The target was a GCN5-related N-acetyltransferase from Petrotoga.

Target sequence: MGKYFKKVVGEKCFLSPVNPDDFEKYTEWLNDPEISENMMVEDNIISLLKEKDILEKMAKGNDVFFAIVDLETEELIGNCGLHDINRINQSAVLGIFIGNREYLSKGYGTQAIKLLLNYGFNVLNLNNIMLEVFEYNKRAIRSYQKAGFKEIGRRRQAKFFKNNRYDIIFMDILREEFLEIKDGKGAIG

Starting minibinder sequence: SEALREALEAFLRQAERSGFPAGPVLTLLKMFALVSDEELIAFLEQQLERAREFEREVRAARGES

Computed backbone of the complex, before any changes:
């Protein structure tokens, strides 16, 4: 079969289930400091080492991951997903990275975010989607703002990076806010 | 699964010792949780060696040898 499936389609890219054949490409990207330094990731190793059933908890997670794929060339652009999905509170945390540098600053990130929000609000019936982003990741903050996210707070100086301390910025968006954008022309992607 | 747990713990201990960033590795493990234990163990062994090389590079930059 084809390598990707058009699960959620936009004008320039689509979201696909992750293909295991891409494992090496993702590893290459995650090993690239310029890509990985912008990723919000868990960093409490000591707590994880004390967790008795760490592997079982990871396997039972209800996280959703999608490949971001160029609509015309079917080239892999990056990855995005929803994690910490809470079905009772109808909330989740959004993550995204663009690994293919040729696609940076060309609207692909913003489109992927909007497609993922459409999935989260309309397919998963979520009400609140939040994210964390490092203060120094200006490109991502701009893309989140264009997708309708609003800053709701900061954990001040919570990231030490290149001899400086930066805030971790928290942003979110509500279902009703996303649906209001639908009256414009960006709601479908 | 015991072998996978041991591989993960070995990697995490080395990452803590050396300051190697473990977060991206953990993200990949979550993303590919449906692949076989053998593939995940091989991936973790590769990351363990990367973390060991990272430690050697840090020590060389500090002390020299």
């Amino acid at each position: 079969m084809g390598k990707y499936f058009k699960k959620v389609v936009g004008e320039k890219c689509f979201l696909s289930p992750v293909n295991p054949d891409d494992f090496e490409k993702y590893t290459e990207w995650l090993n690239d400091p310029e890509i990985s330094e912008n990723m919000m990731v868990e960093d409490n190793i000591i707590s994880l080492l004390k967790e008795k059933d760490i592997l079982e908890k990871m396997a039972k997670g209800n996280d959703v991951f999608f490949a971001i794929v160029d609509l015309e060339t079917e080239e892999l652009i990056g990855n995005c997903g929803l994690h910490d999905i809470n079905r009772i509170n109808q909330s989740a945390v959004l993550g995204i990275f663009i690994g293919n540098r040729e696609y940076l600053s060309k609207g692909y990130g913003t489109q992927a975010i909007k497609l993922l929000l459409n999935y989260g609000f309309n397919v998963l019936n979520l009400n609140n989607i939040m994210l964390e982003v490092f203060e120094y990741n200006k490109r991502a903050i701009r893309s989140y703002q264009k997708a309708g996210f609003k800053e709701i707070g900061r954990r001040r100086q919570a990231k030490f990076f290149k001899n400086n301390r930066y805030d971790i910025i928290f942003m979110d968006i509500l279902r009703e806010e996303f649906l209001e954008i639908k009256d414009g022309k960006g709601a479908i992607g | 699964s015991e072998a996978l747990r041991e591989a993960l713990e070995a990697f995490l201990r080395q990452a803590e010792r050396s300051g190697f960033p473990a977060g991206p590795v953990l993200t990949l493990l979550k993303m590919f949780a449906l692949v076989s234990d053998e593939e995940l163990i091989a991936f973790l062994e590769q990351q363990l060696e990367r973390a060991r090389e990272f430690e050697r590079e840090v020590r060389a930059a500090r002390g020299e040898s």

However plausible they look, the structures and binding effects described here were all computed, and none was measured.

The first mutant carried E39R, in the binder's third helix, where the glutamate had made no lasting contact with the target. With E39R, the binder was predicted to hold the target more firmly. The arginine formed a salt bridge with target E24, hydrogen-bonded to the backbone of target P20 and lay against target F23, while binder R5 lost touch with target L55. Arginine probably suited this spot because its positive tip could pair with an acid while its long stem covered an aromatic ring. This mutant became the working design.

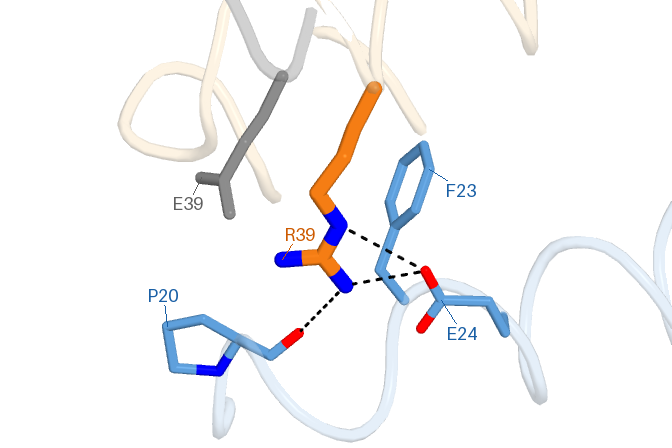
E39R beside target P20, F23 and E24, with the old side chain in gray, the new one in orange and target residues in blue. Here and below, any dashes link polar atoms that lie close in one sampled model; some don't hold up in repeat predictions, and the text doesn't count them.

L26I altered a leucine in the binder's second helix that had rested on target L48. The change left the predicted hold on the target neither tighter nor looser. The isoleucine kept that contact and also reached target M58, but binder L29 came away from the same methionine. One hydrophobic contact seemed to have been traded for another, and the working design kept L26.

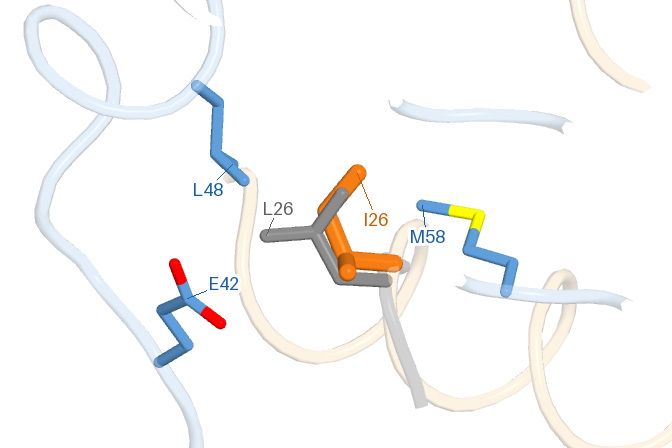
L26I with target E42, L48 and M58.

R50W replaced a third-helix arginine that had both leaned on target N31 and hydrogen-bonded to it. Compared with the working design, R50W was predicted to bind worse. The tryptophan still touched the asparagine, but the hydrogen bond was gone. Elsewhere, binder E16 picked up target I46 and binder M31 lost target V18. A bulky, rigid ring may have been a poorer partner for a small polar amide than the flexible arginine. The mutation was dropped.

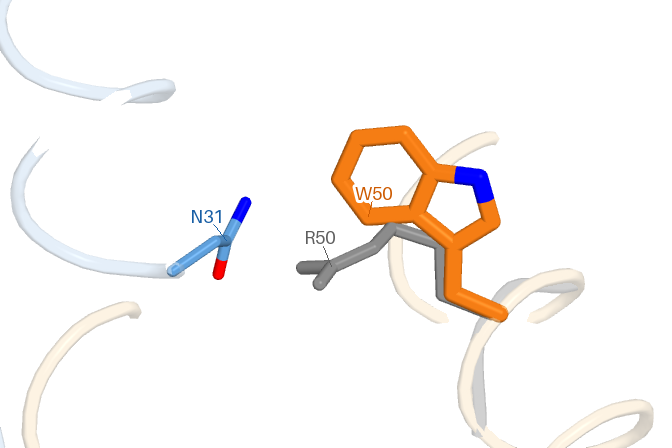
R50W at target N31, with the old binder superimposed on the new pose.

The next mutant combined F32W and F43I. Binder F32, in the loop after the second helix, had nestled among target V18, P20, F23 and Y26, and binder F43, in the third helix, had touched target F23 and T27. Predicted affinity fell sharply. The binder could not be placed reliably on the target, so there were no new contacts to interpret. Enlarging one side chain and shrinking another around target F23 might have spoiled the fit, but neither mutation could be blamed individually. Neither was kept.

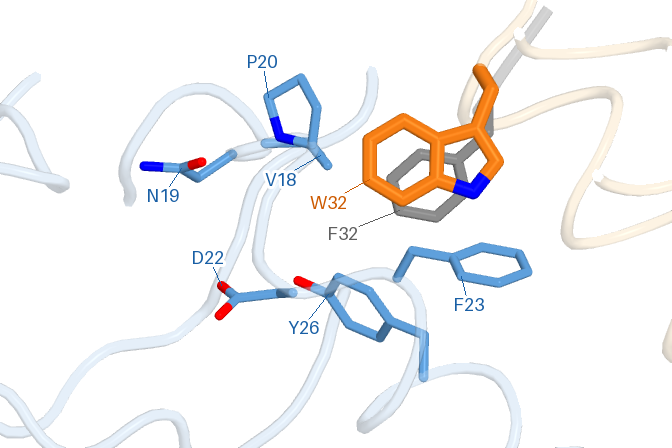
F32W with target V18, N19, P20, D22, F23 and Y26.

E16Q and F32D were made together. Binder E16, in the first helix, had lain against target I45, while binder F32 had covered target V18, P20, F23 and Y26. Predicted binding after these mutations remained comparable. The glutamine still met target I45, but the aspartate found no stable partner. Binder R5, L12 and L26 gained contacts with target L55, L48 and D43, respectively, as binder L8 lost target L55 and binder R39 lost target F23. These shifts may have compensated, though the contacts did not really explain why losing the ring cost so little. The working design was unchanged.

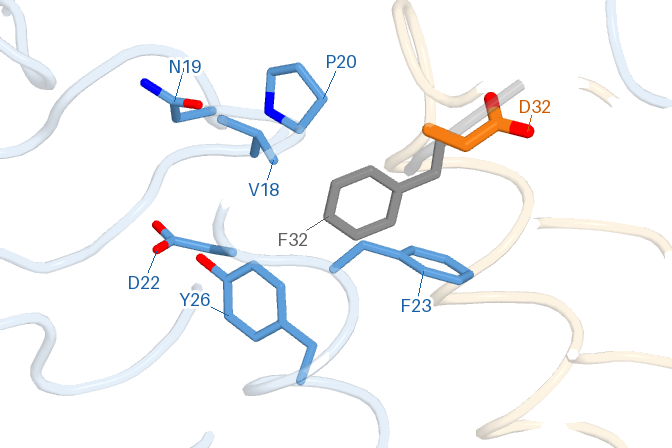
F32D with target V18, N19, P20, D22, F23 and Y26.

F32I and V35A both lay in the binder's loop, where the phenylalanine had filled the patch around target F23 and Y26 and the valine had only grazed target P20. In silico, the pair was expected to lower affinity. The isoleucine retained only target F23, and the alanine still just brushed the proline. Binder M31 exchanged target V18 for F97, and binder R39 gained a salt bridge with target D21, but binder P24 and L28 lost target M39 and F23, respectively. Thinner hydrophobic packing across the interface was a possible cause, with each mutation's share unknown. Both were set aside.

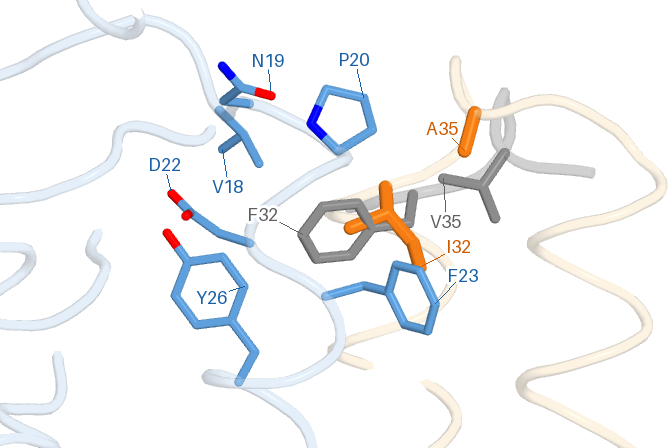
F32I and V35A with target V18, N19, P20, D22, F23 and Y26.

F32Y, made alone, added a hydroxyl to the binder ring that had sat against target V18, P20, F23 and Y26. With F32Y, the modelled binder held the target less firmly. Yet the tyrosine kept all those neighbours and added hydrogen bonds to the backbone of target N19 and F23, while binder L29 lost target M58. The contacts offered no clear explanation, although stripping water from a hydroxyl can cost more than its new hydrogen bonds repay. The phenylalanine stayed.

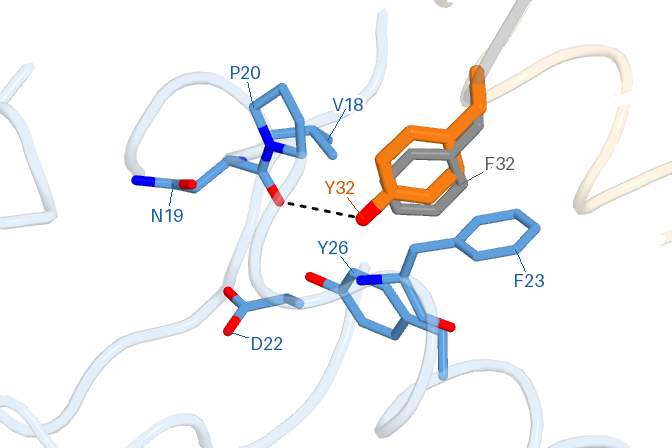
F32Y with target V18, N19, P20, D22, F23 and Y26.

M31V shortened a residue at the end of the binder's second helix that had reached target V18, Y26, F65 and N79. The computed hold on the target was neither stronger nor weaker for the change. The valine kept only target V18 and F65, and neighbouring binder F32 gained target D22. A smaller hydrophobic side chain was apparently enough here, but it offered no advantage, so M31 remained.

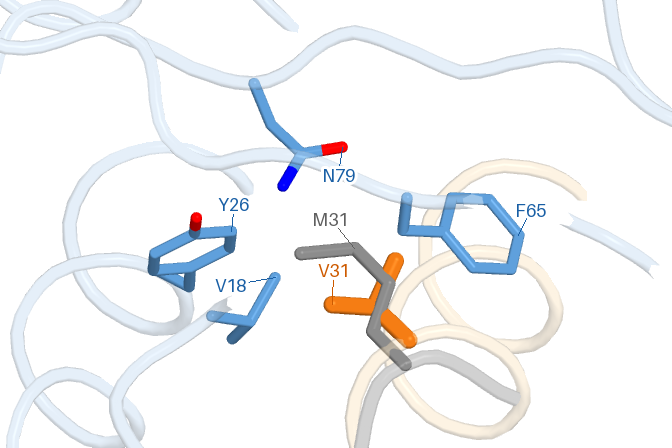
M31V with target V18, Y26, F65 and N79.

Another mutant paired A15K with F32Y. Binder A15, in the first helix, had lightly brushed target I45, and binder F32 had occupied its patch of target V18, P20, F23 and Y26. Against the working design, this mutant was predicted to bind far worse, and no trustworthy arrangement of the complex emerged. Since F32Y alone had done less harm, the lysine probably added to the damage, perhaps by crowding a long, charged side chain against the hydrophobic target I45. The pair was discarded.

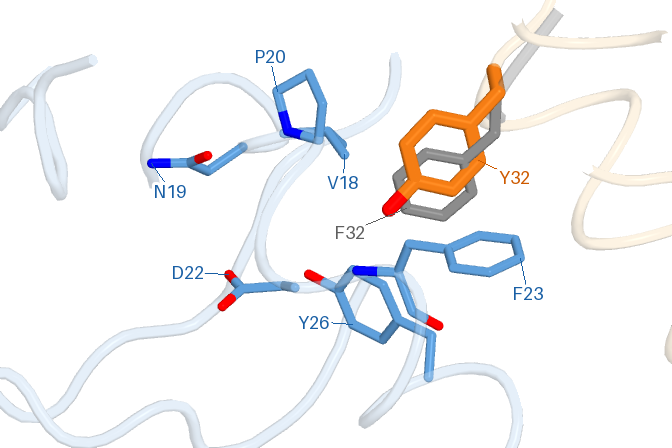
F32Y in the double mutant, with target V18, N19, P20, D22, F23 and Y26.

R13L removed a positive charge from the binder's first helix, where the arginine had rested against target L49. Predicted affinity stayed about level. The leucine touched the same target residue, and binder E16 gained target I46. The contact probably needed only a stretch of hydrocarbon, which either leucine or the stem of arginine could supply. The working design retained R13.

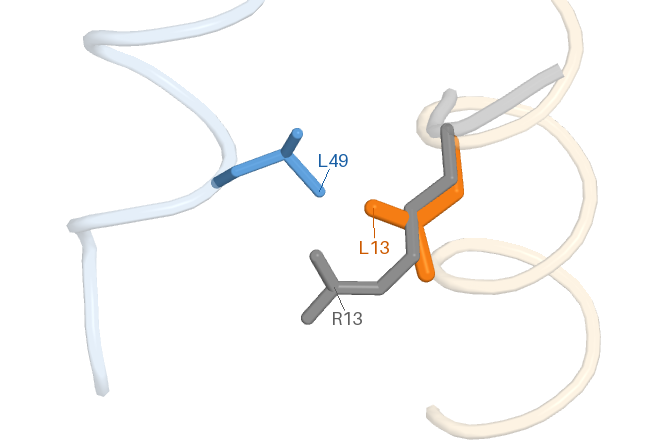
R13L next to target L49.

R50E reversed the charge of the third-helix arginine that had lain against target N31 and hydrogen-bonded to it. Predicted binding after R50E deteriorated. The glutamate made no persistent contact with the target, although binder E16 again gained target I46. The shorter acidic side chain seemed unable to engage the asparagine, giving up both the packing and the hydrogen bond. The arginine was kept.

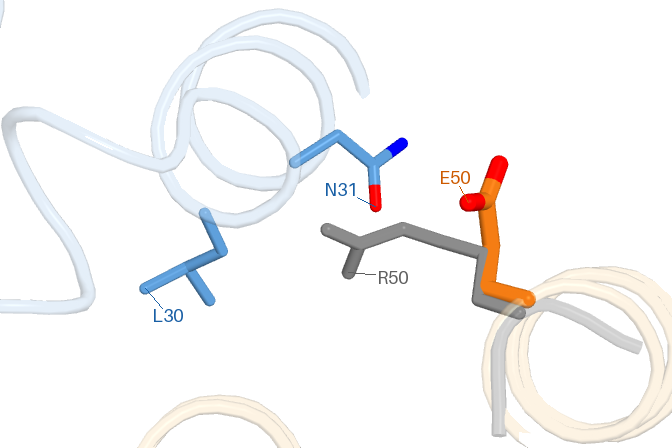
R50E with target L30 and N31.

T27M and A33P came as a pair. Binder T27, in the second helix, had only skimmed target V41 and F65, and binder A33, in the loop, had touched target A59. In silico, these mutations were expected to raise affinity greatly. The methionine settled among target M39, V41, F65 and F97, whereas the proline had no regular contact. Binder E9, L12 and A22 gained target I54, L48 and D43, respectively, and binder L8 lost target L55.

A likely reading was that the long, flexible methionine filled a hydrophobic pocket that threonine could hardly reach. Proline might also have helped by stiffening the loop, and the two effects were not separated. Both mutations entered the working design.

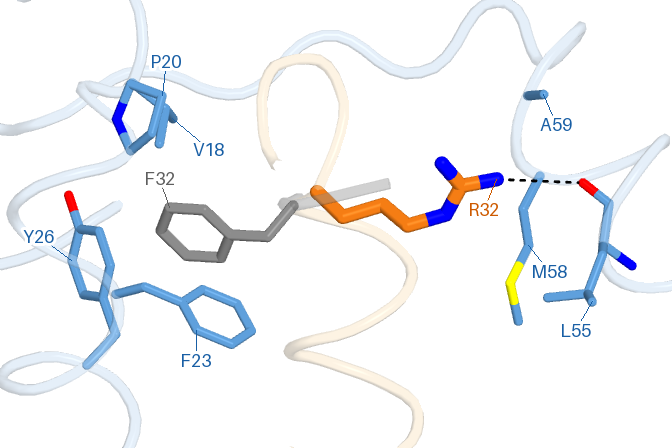
F32R, from the mutant below, with target V18, P20, F23, Y26, L55, M58 and A59.

One mutant had preceded that pair and was compared with the working design carrying only E39R. It combined L26V with F32R, replacing the binder leucine on target L48 and the binder ring on target V18, P20, F23 and Y26. With these mutations, the binder was predicted to hold the target less firmly. The valine kept its contact, but the arginine left the aromatic patch and merely grazed target L55 and A59. Binder P24 and M31 lost target M39 and V18, respectively. Packing lost without compensation was the likely cause, and neither mutation was carried forward. Work continued from the design carrying E39R, T27M and A33P.

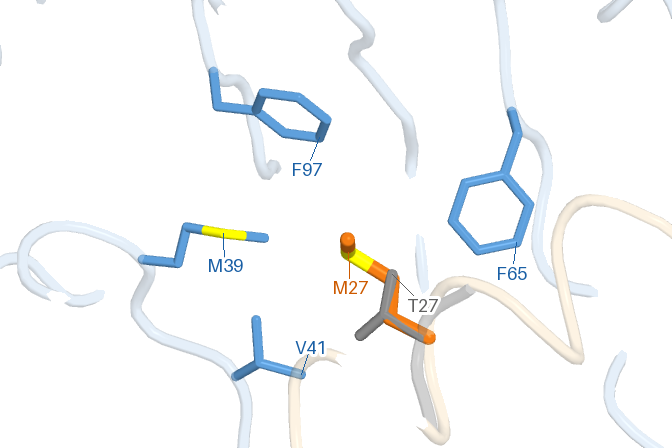
T27M with target M39, V41, F65 and F97.

E16L and R50M replaced two charged binder residues, the glutamate that had touched target I45 and the arginine that had hydrogen-bonded to target N31. The change made the predicted hold neither tighter nor looser. The leucine covered target I45 and I46, and the methionine touched target N31 without a hydrogen bond. Binder L28 gained target T27, while binder V25 lost target L30. Better packing at binder position 16 may have offset a loss at 50, though both mutations could simply have been neutral. Neither was adopted.

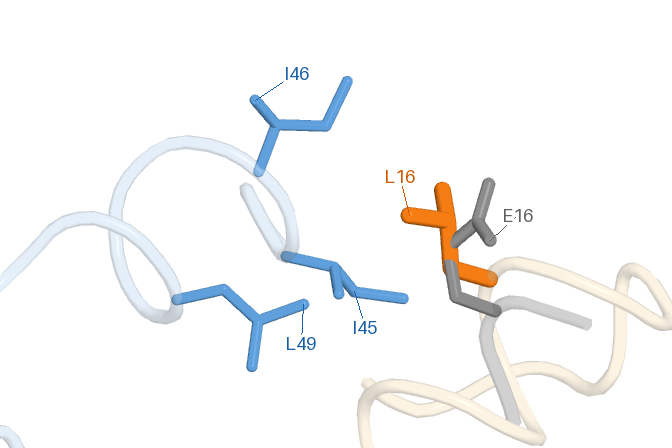
E16L with target I45, I46 and L49.

L40K and F43L both lay in the binder's third helix, where L40 had contacted target F23 and F43 had contacted target F23 and T27. Relative to the working design, this mutant was predicted to bind better. The new leucine kept both of the phenylalanine's partners, the lysine only brushed target F23, and binder F32 lost target D22. The contacts did not account for the gain. Leucine may have fitted more comfortably, or lysine may have suited the acidic stretch of target nearby. Both mutations joined the working design.

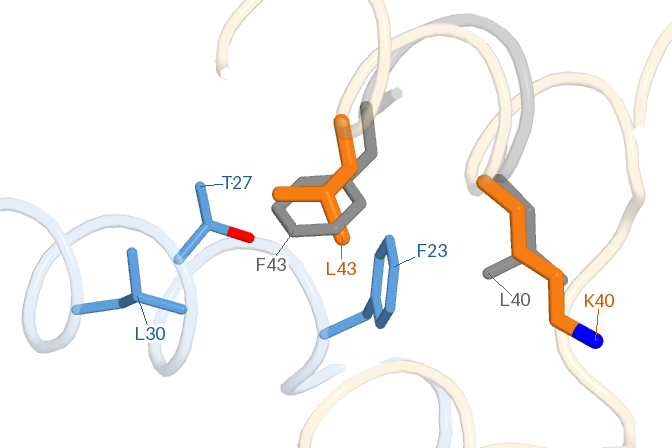
F43L and L40K with target F23, T27 and L30.

V35M lengthened a binder loop residue that by then sat against target P20 and F23. Predicted affinity dropped steeply, and the modelling gave no dependable placement of the binder. With no contacts to inspect, the cause remained uncertain, but a space that suited the compact valine may have been too small for methionine. The valine stayed.

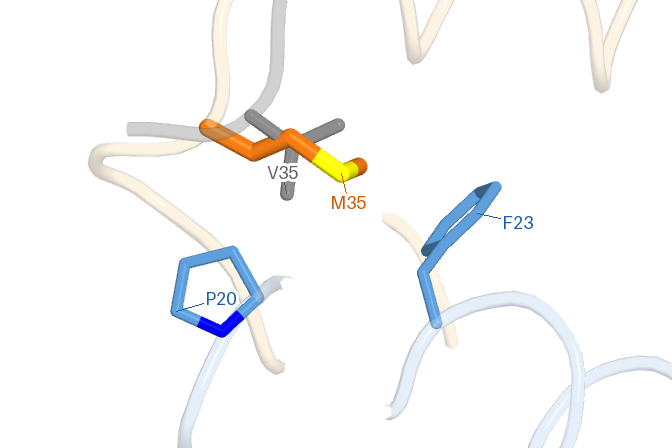
V35M with target P20 and F23.

L8V was combined with M31F. Binder L8, in the first helix, had rested on target I54, and binder M31 on target Y26, F65 and N79. Computed binding after these mutations weakened. The valine only skimmed target I54, L55 and M58. The phenylalanine kept the methionine's partners and added target F97, but binder M27 lost target F65. Binder K30 gained a salt bridge with target D63, and binder F32 regained target D22. The shorter valine, a ring crowding binder M27, or both could have outweighed those gains. The pair was not kept.

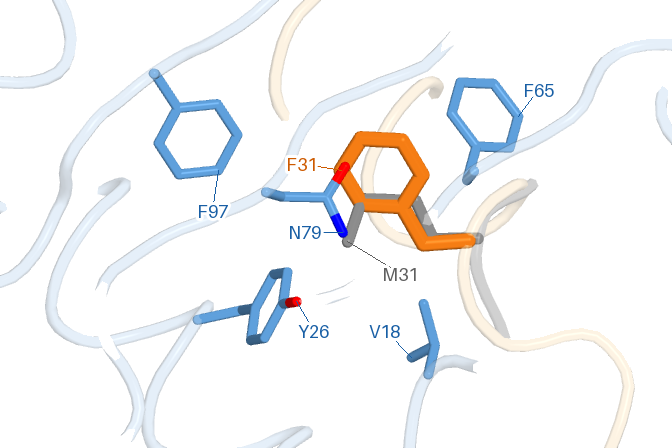
M31F with target V18, Y26, F65, N79 and F97.

The best design overall carried T27M, A33P, E39R, L40K and F43L. It was predicted to bind far better than the starting design, and its interface was modelled with confidence.

Final sequence: SEALREALEAFLRQAERSGFPAGPVLMLLKMFPLVSDERKIALLEQQLERAREFEREVRAARGES

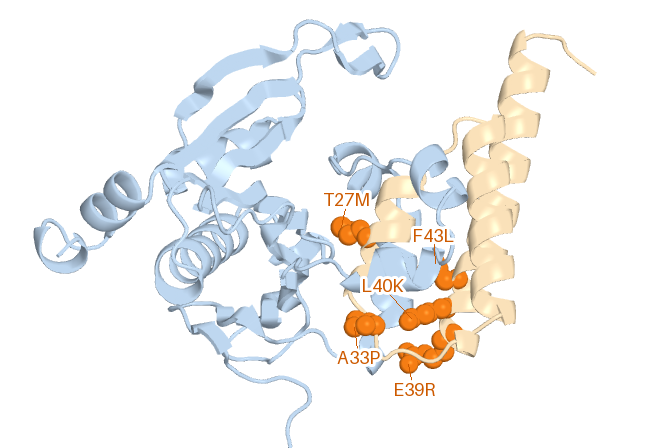
The whole final complex, with the target in pale blue, the binder in pale orange and side chains that differ from the start as orange spheres.

Taken together, the predictions favored a broad hydrophobic interface with polar partners at its edges. The binder's second helix supplied the centre, with L28 on target F23, Y26, T27 and L30, and a long nonpolar side chain at 27, introduced alongside P33, reaching target M39, V41 and F65. Binder position 31 accepted methionine or valine, and 26 accepted leucine or isoleucine. The first helix covered target I45, L48, L49, I54 and L55, with binder positions 13 and 16 tolerating either charged or nonpolar side chains.

Around target P20 and F23, the predictions favored phenylalanine at binder position 32, a compact valine at 35, and leucine at 43 together with lysine at 40. At the edges they favored arginine at binder position 39, facing target E24, and at 50, facing target N31. They argued against methionine at 35, tryptophan or glutamate at 50, the pairing of L8V with M31F, and probably lysine at 15. Replacing binder F32 was also a poor bet: only the mutant pairing aspartate there with E16Q held level, and tyrosine lowered predicted affinity despite its extra hydrogen bonds.